Fitting a nanobody to YlxQ

A glutamate sits in the loop at the tail end of our target, offering a binder a negative charge to pair with and a short stretch of carbon to lean on. The target is YlxQ, a putative ribosomal protein from Clostridiaceae.

Here is its sequence: MVDKFLQFMGLIKRAGKLLEGYNKCEEAIRRNRVHFVIMSQDVSKNTWEKFLNYNDKYKVPVVKTIYTGEEIGNAIGSSEIKVVGVTDKNMGKALMNLLKKNEKL

And here is our starting nanobody: EVQLVESGGGLVQPGGSLTLSCAASGSNFDLLIFAWYRQAPGKKRELVAGITPGGSTEYMDSVKGRFTISRDNAKNSVYLQMNSLRAEDTAVYYCAARLLGPDRDYYWGQGTLVTVSS

The predicted pose of the binder on its target:
Amino acid sequence: MVDKFLQFMGLIKRAGKLLEGYNKCEEAIRRNRVHFVIMSQDVSKNTWEKFLNYNDKYKVPVVKTIYTGEEIGNAIGSSEIKVVGVTDKNMGKALMNLLKKNEKL
Amino acid sequence: EVQLVESGGGLVQPGGSLTLSCAASGSNFDLLIFAWYRQAPGKKRELVAGITPGGSTEYMDSVKGRFTISRDNAKNSVYLQMNSLRAEDTAVYYCAARLLGPDRDYYWGQGTLVTVSS
């Protein structure tokens, strides 16, 4: 069964628009080069809180998903990754909309 | 950090109508799930209505057909239209929000009192 959210994340990487890892995403947020930040379910509390503060300061959308860092890494052909960022505005919006459609009360 | 401020509560007669508003501040409004909860004296806080970022809604059975939740992303606001009010709807109404995702930590407003009485 192919997960559309994870599949599209793979497409974003192949397009060269996906930042992989904490340090790259942190640097890119500070330089206003990221439009959407995604964190794994198993990201540390400290990392999650830090990116929530960046969301408040830099107004970049950040979310924690149901996927583990291992699942995210596998979807993009990489090792475990707990933080990724989307550098294309339209692709970031499209990925975000996939999450919005799947969210339940 | 998300801050929620409710308004629109008051005294209304049975069969009347009232609109509650919830103004949200902070970022990420588009990614928030909103809900209205209510709590009557001596009772547990209960979910009244909820709305997702995608616009899906859910209502407790006793308010279906009488209450409507809506959101306005341009105004960063959520509304609860309450029609055909009954005495049992008397409660403090709370706006609540959480980010989409696996965490269920809610942000809460201070509440607004709705009294339905003759």

Every structure we discuss is computed, and every effect on binding is a judgment of a modelled interface rather than a measurement. Residues are numbered straight along each chain, with no antibody scheme.

That glutamate is target E103. The nanobody's CDR3 reaches it and the nearby strand, CDR1 spans target N55 to E103, and CDR2 lies by the tail. Each candidate is made from the best design so far, the incumbent, and its swaps carry forward only if it takes over.

We begin with L31V+D103N. Binder L31 rests against target V63, M96 and K100, while D103 forms a salt bridge with target K64. If these swaps were made, binding is predicted to be severely compromised. No reliable pose emerges. A shorter hydrophobic side chain or the lost charge could be responsible.

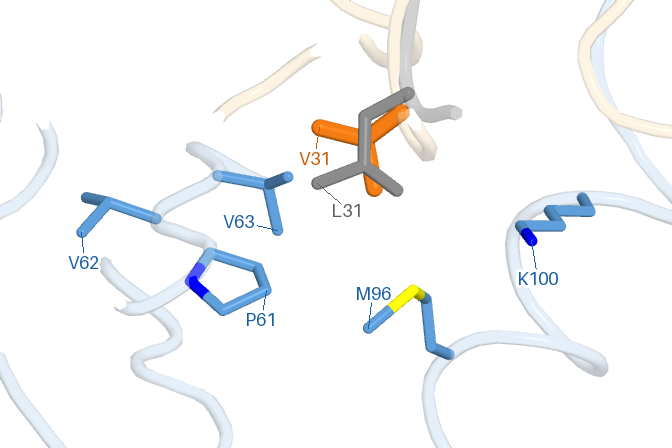
L31V beside target P61, V62, V63, M96 and K100, with the old side chain gray, the new one orange and the target's residues blue. Dashes in these pictures mark polar contacts in a single prediction; the text counts only contacts that most of the models share.

Next, I33P replaces a CDR1 isoleucine that leans on target E103. With this swap, the modelled binder grips the target far worse and finds no settled position. Proline lacks a backbone NH and restricts the chain, so it may distort the base of the loop.

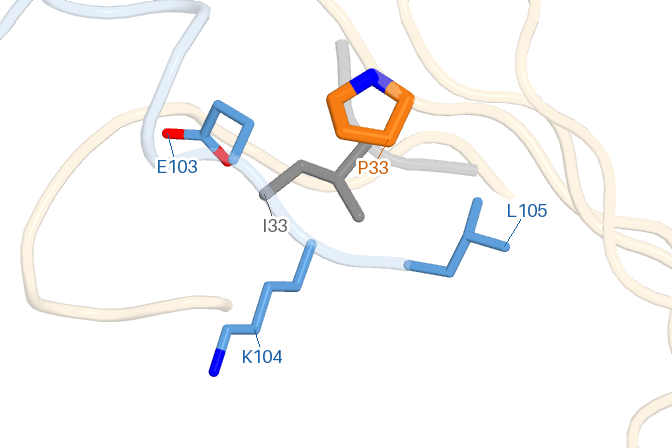
I33P beside target E103, K104 and L105.

L100H+P102Y alters CDR3, where the leucine touches target L99 and E103, and the proline meets target Q41, K64 and T65. Once the pair is introduced, the predicted interaction weakens sharply. The placement is uncertain, but two aromatic rings may fit poorly here.

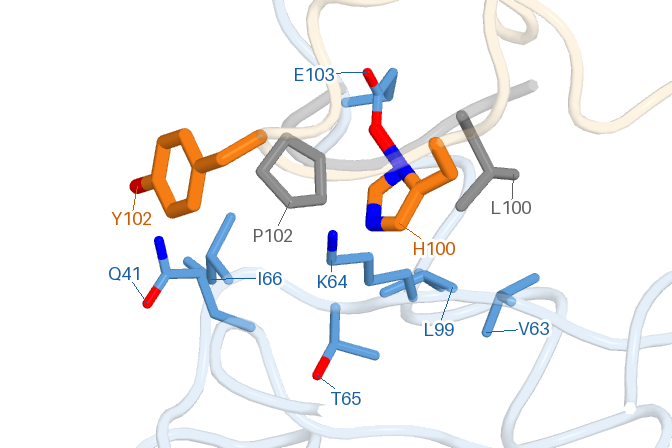
L100H+P102Y beside target Q41, V63, K64, T65, I66, L99 and E103.

In N28T+T52Y+R98K, the old asparagine hydrogen-bonds to target N55, the threonine touches target K104 and L105, and the arginine pairs with target E103. For this variant, predicted affinity declines steeply, leaving no dependable pose. Keeping a positive charge at binder position 98 is not enough in this company.

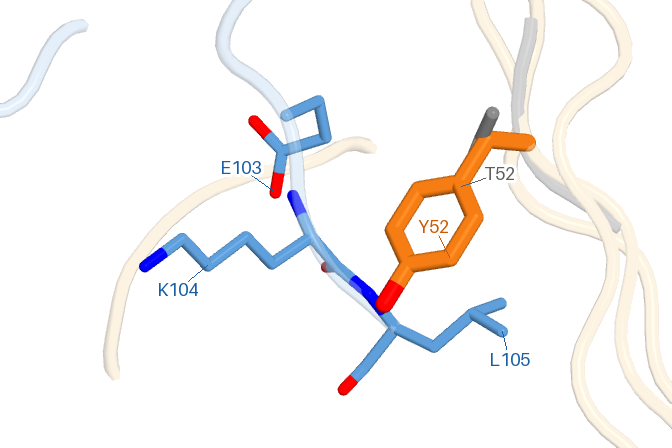
T52Y laid onto the earlier design's pose, beside target E103, K104 and L105.

Consider S27V+T52H+L100N, which replaces a serine hydrogen-bonded to target N55 and D56, the threonine by the tail, and the leucine against target L99 and E103. It tends to worsen computed binding greatly. The geometry is unresolved, though polar asparagine plausibly suits a hydrophobic contact poorly.

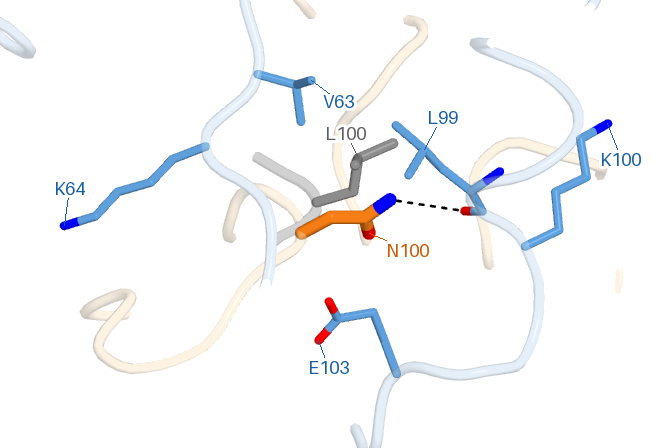
L100N beside target V63, K64, L99, K100 and E103.

D30S+P53L involves target K100, which binder D30 grazes and P53 presses against. This variant is expected to lose affinity. The serine still only grazes, while the leucine adds packing and a backbone hydrogen bond to target E103. Binder G101 loses its own bond to that glutamate, so CDR2 may be gaining at CDR3's expense.

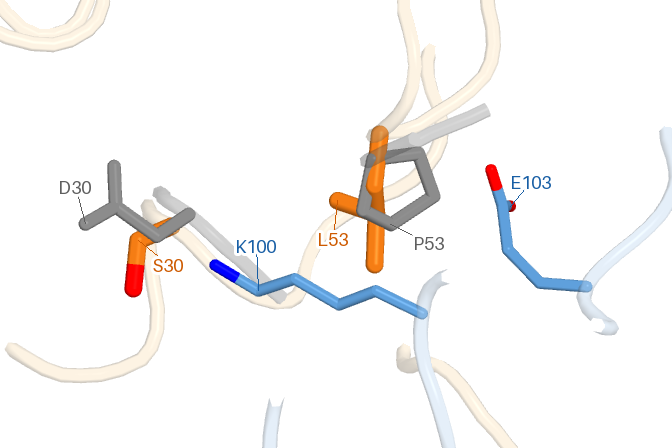
D30S+P53L beside target K100 and E103.

N28F replaces the CDR1 asparagine bonded to target N55. If it were made, predicted binding would be essentially untouched, so the incumbent stays. The ring lies across target N55, K59, V60 and P61, apparently an even trade of hydrogen bonding for packing.

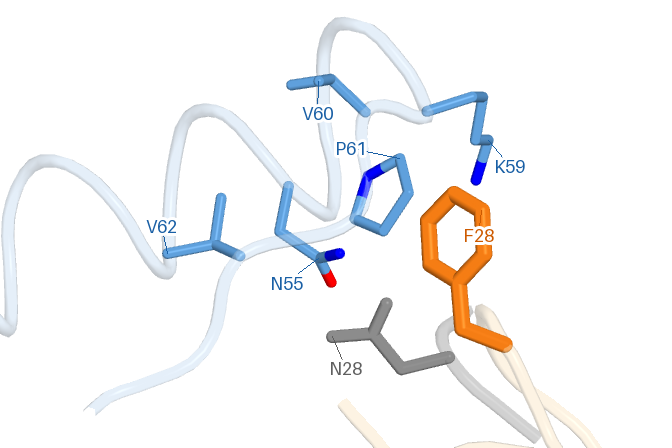
N28F beside target N55, K59, V60, P61 and V62.

G54A adds a methyl group to a CDR2 glycine that skims target K100. With it, the modelled binder grips better, and we have a new incumbent. Alanine only brushes target K100 and K101, so contacts hardly explain the gain. Perhaps it steadies the loop.

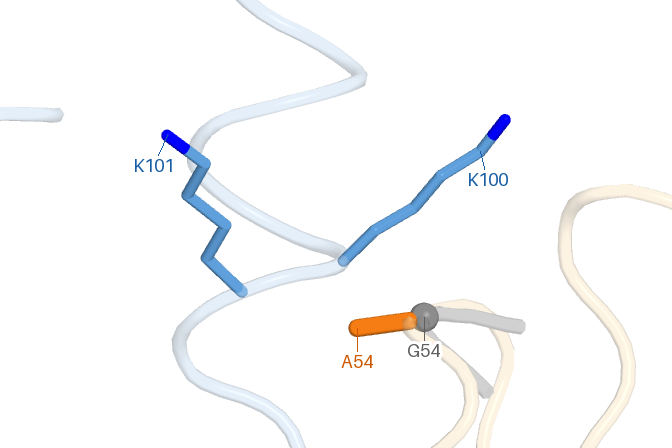
G54A beside target K100 and K101.

I33R+A54G+L100I removes that methyl, replaces the isoleucine on target E103, and reshapes the leucine now touching target V63, L99, K100 and E103. Once these are introduced, the computed interaction weakens. The arginine gains a salt bridge to target E103, a bond to the K104 backbone and contact with L105, and binder N28 bonds to the backbone of target V62. But I100 misses target K100, and binder L31 leaves target V63. The new bonds seem unable to repay the lost packing and alanine.

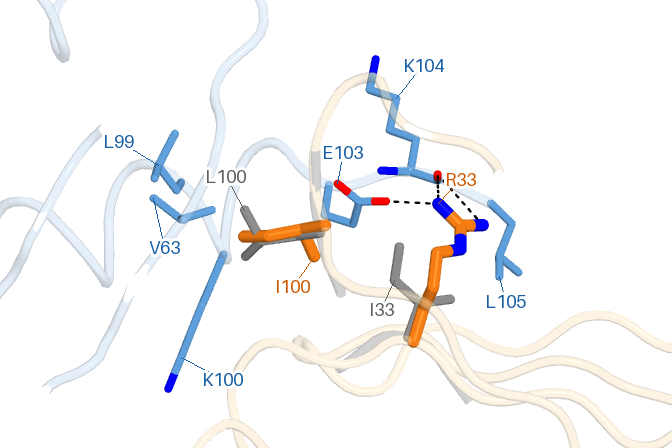
L100I+I33R beside target V63, L99, K100, E103, K104 and L105.

I33T+E58K+D103G changes residues that meet target E103, L105 and K64, respectively. For this variant, predicted affinity declines. Lysine still reaches target L105, but threonine makes only glancing contact and glycine gives up the salt bridge. Either loss could outweigh the contacts gained elsewhere, such as binder P102 on target I66.

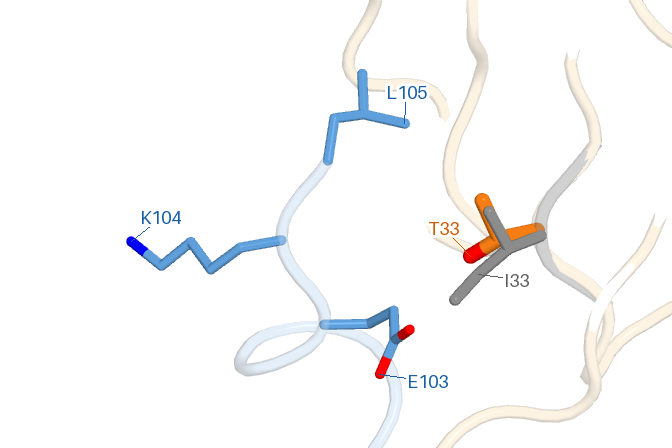
I33T beside target E103, K104 and L105.

Consider E58N+L100M+D103G, at the contacts with target L105, the patch around target V63 and L99, and target K64. It tends to leave predicted binding alone and is not kept. Asparagine and methionine retain their predecessors' partners, binder L31 gains target P61, and binder P102 trades target Q41 for I66. The salt bridge to K64 is gone again, so it appears dispensable in this setting.

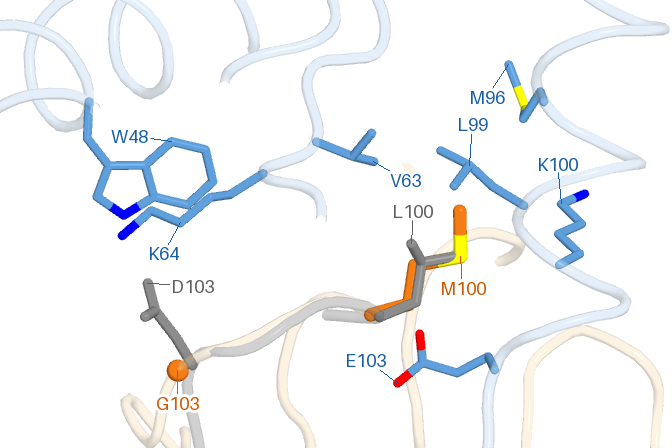
L100M+D103G beside target W48, V63, K64, M96, L99, K100 and E103.

S27R+G101D replaces the serine bonded to target N55 and the glycine whose backbone bonds to target E103. This variant is expected to lose a great deal of affinity. No convincing pose remains. Aspartate might repel the glutamate or strain the loop, and arginine might crowd the serine's site.

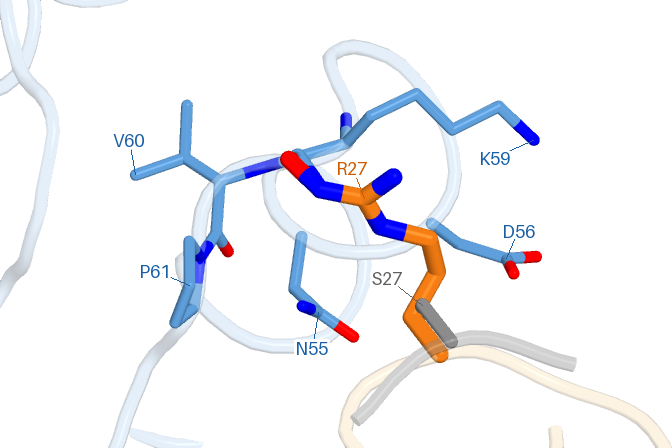
S27R beside target N55, D56, K59, V60 and P61.

N28F+L100M revisits the asparagine on target N55 and the leucine on the hydrophobic patch. If both swaps were made, binding is predicted to improve, and this becomes the incumbent. The ring again covers target N55 and K59 through P61, methionine keeps the leucine's partners, and binder P53 gains target E103. Better packing is a plausible cause, but each swap has appeared in a neutral candidate, and we cannot credit either alone.

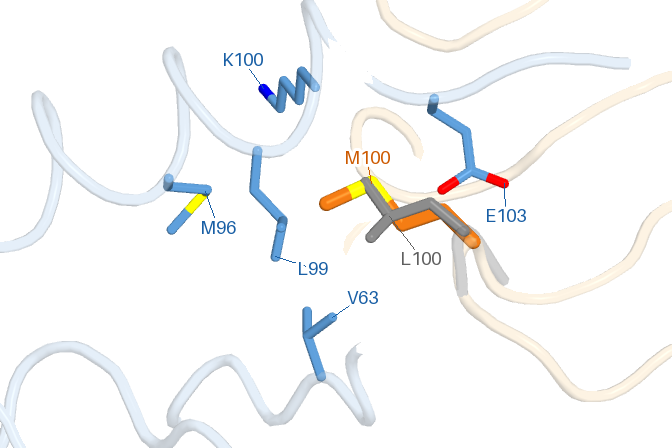
L100M beside target V63, M96, L99, K100 and E103.

F28M+I33V+T57A exchanges that new ring, the isoleucine on target E103 and a CDR2 threonine that skims target L105. With these, the modelled binder grips better, and all three carry forward. Methionine lies against target N55 and V62, while valine and alanine keep the old contacts. Binder R98 gains a bond to the backbone of target K104, and binder D30 loses a salt bridge it had formed with target K100. A small resettling may explain the gain.

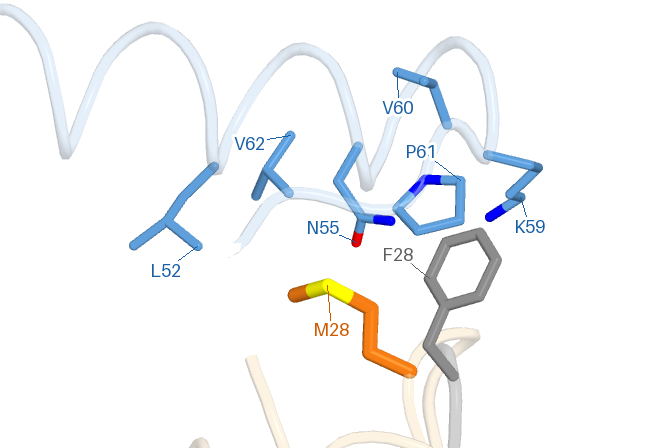
F28M beside target L52, N55, K59, V60, P61 and V62.

S27Q+T52F+M100N changes the serine on target N55, the threonine on target L105 and the methionine on the hydrophobic patch. Once they are introduced, the predicted interaction weakens drastically, with no trustworthy pose. As before at these positions, added bulk at 27 or 52 and polarity at 100 are all suspects.

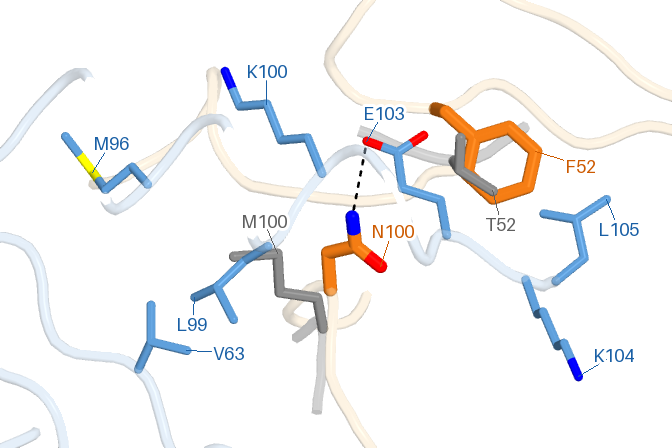
M100N+T52F beside target V63, M96, L99, K100, E103, K104 and L105.

R98K+L99R+P102T replaces the arginine holding target E103 and K104, the leucine on target W48, and the proline on target Q41, K64 and T65. For this variant, computed affinity falls a long way. The new arginine lies against target W48 and L52, but lysine scarcely reaches E103 and threonine merely brushes W48. Binder D103 also lets go of target K64. CDR3 seems to have loosened more than new polar contacts from binder S27 and D30 can offset.

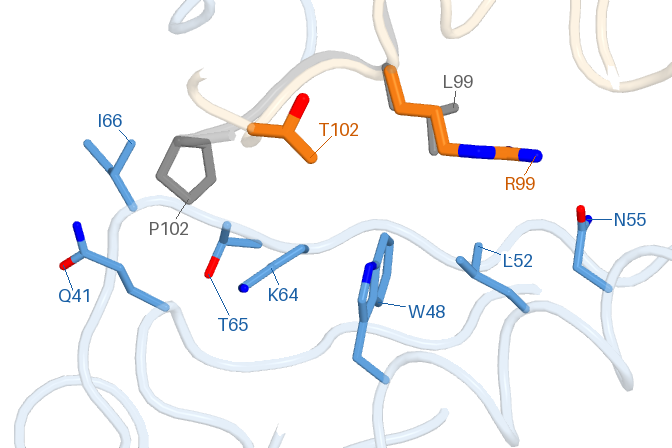
P102T+L99R beside target Q41, W48, L52, N55, K64, T65 and I66.

Consider S27L+E58Y+R98D, whose old residues meet target N55, L105 and E103, respectively. It tends to make predicted binding much worse, and the binder cannot be placed with confidence. An acid facing target E103 suggests repulsion, though the other swaps may contribute.

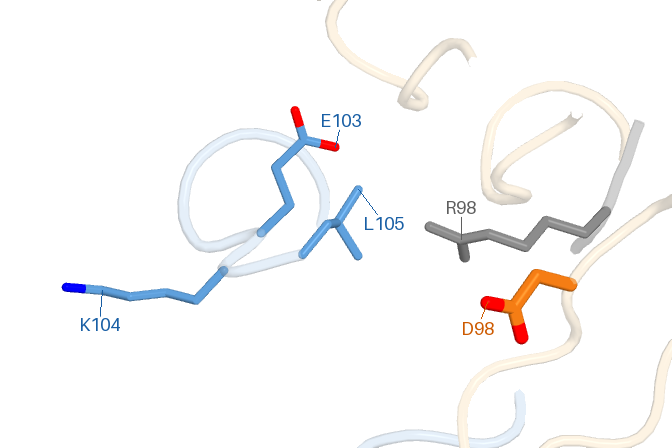
R98D beside target E103, K104 and L105.

M100Y+P102M replaces the methionine on the hydrophobic patch and the proline by target K64. This variant is expected to lose affinity heavily. No clear pose results. Tyrosine may be too bulky, or the loop may need proline's rigidity.

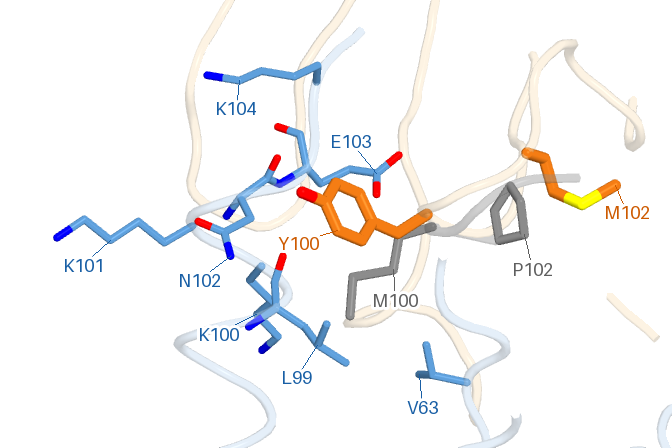
M100Y+P102M laid onto the earlier design's pose, beside target V63 and L99 through K104.

The best design overall therefore carries N28M+I33V+G54A+T57A+L100M. It is predicted to bind far better than the start, with a confidently modelled interface.

Here is its sequence: EVQLVESGGGLVQPGGSLTLSCAASGSMFDLLVFAWYRQAPGKKRELVAGITPAGSAEYMDSVKGRFTISRDNAKNSVYLQMNSLRAEDTAVYYCAARLMGPDRDYYWGQGTLVTVSS

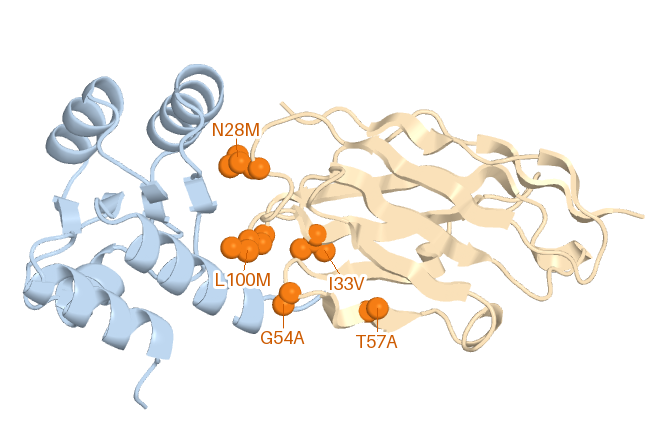
The final complex, with the target pale blue, the binder pale orange and side chains that differ from the start as orange spheres.

So what does this target want? The predictions favor a binder that surrounds target E103, with arginine at binder position 98 for the salt bridge, glycine at 101 for the backbone bond, and valine or isoleucine at 33 for packing. They favor hydrophobic side chains nearby: methionine or leucine at 100 against target V63 and L99, leucine at 31 against target V63 and M96, and leucine at 99 against target W48. The best models also keep prolines at 53 and 102 and small polar residues at 27 and 52, although most of these preferences rest on combined swaps.

At the edges, the predictions favor alanine over glycine at binder position 54, accept methionine or phenylalanine at 28, and can tolerate losing the acids at 58 and 103. They argue against proline at 33, and against combinations that replace binder R98, G101 or P102, enlarge 27 or 52, or put a polar or aromatic residue at 100.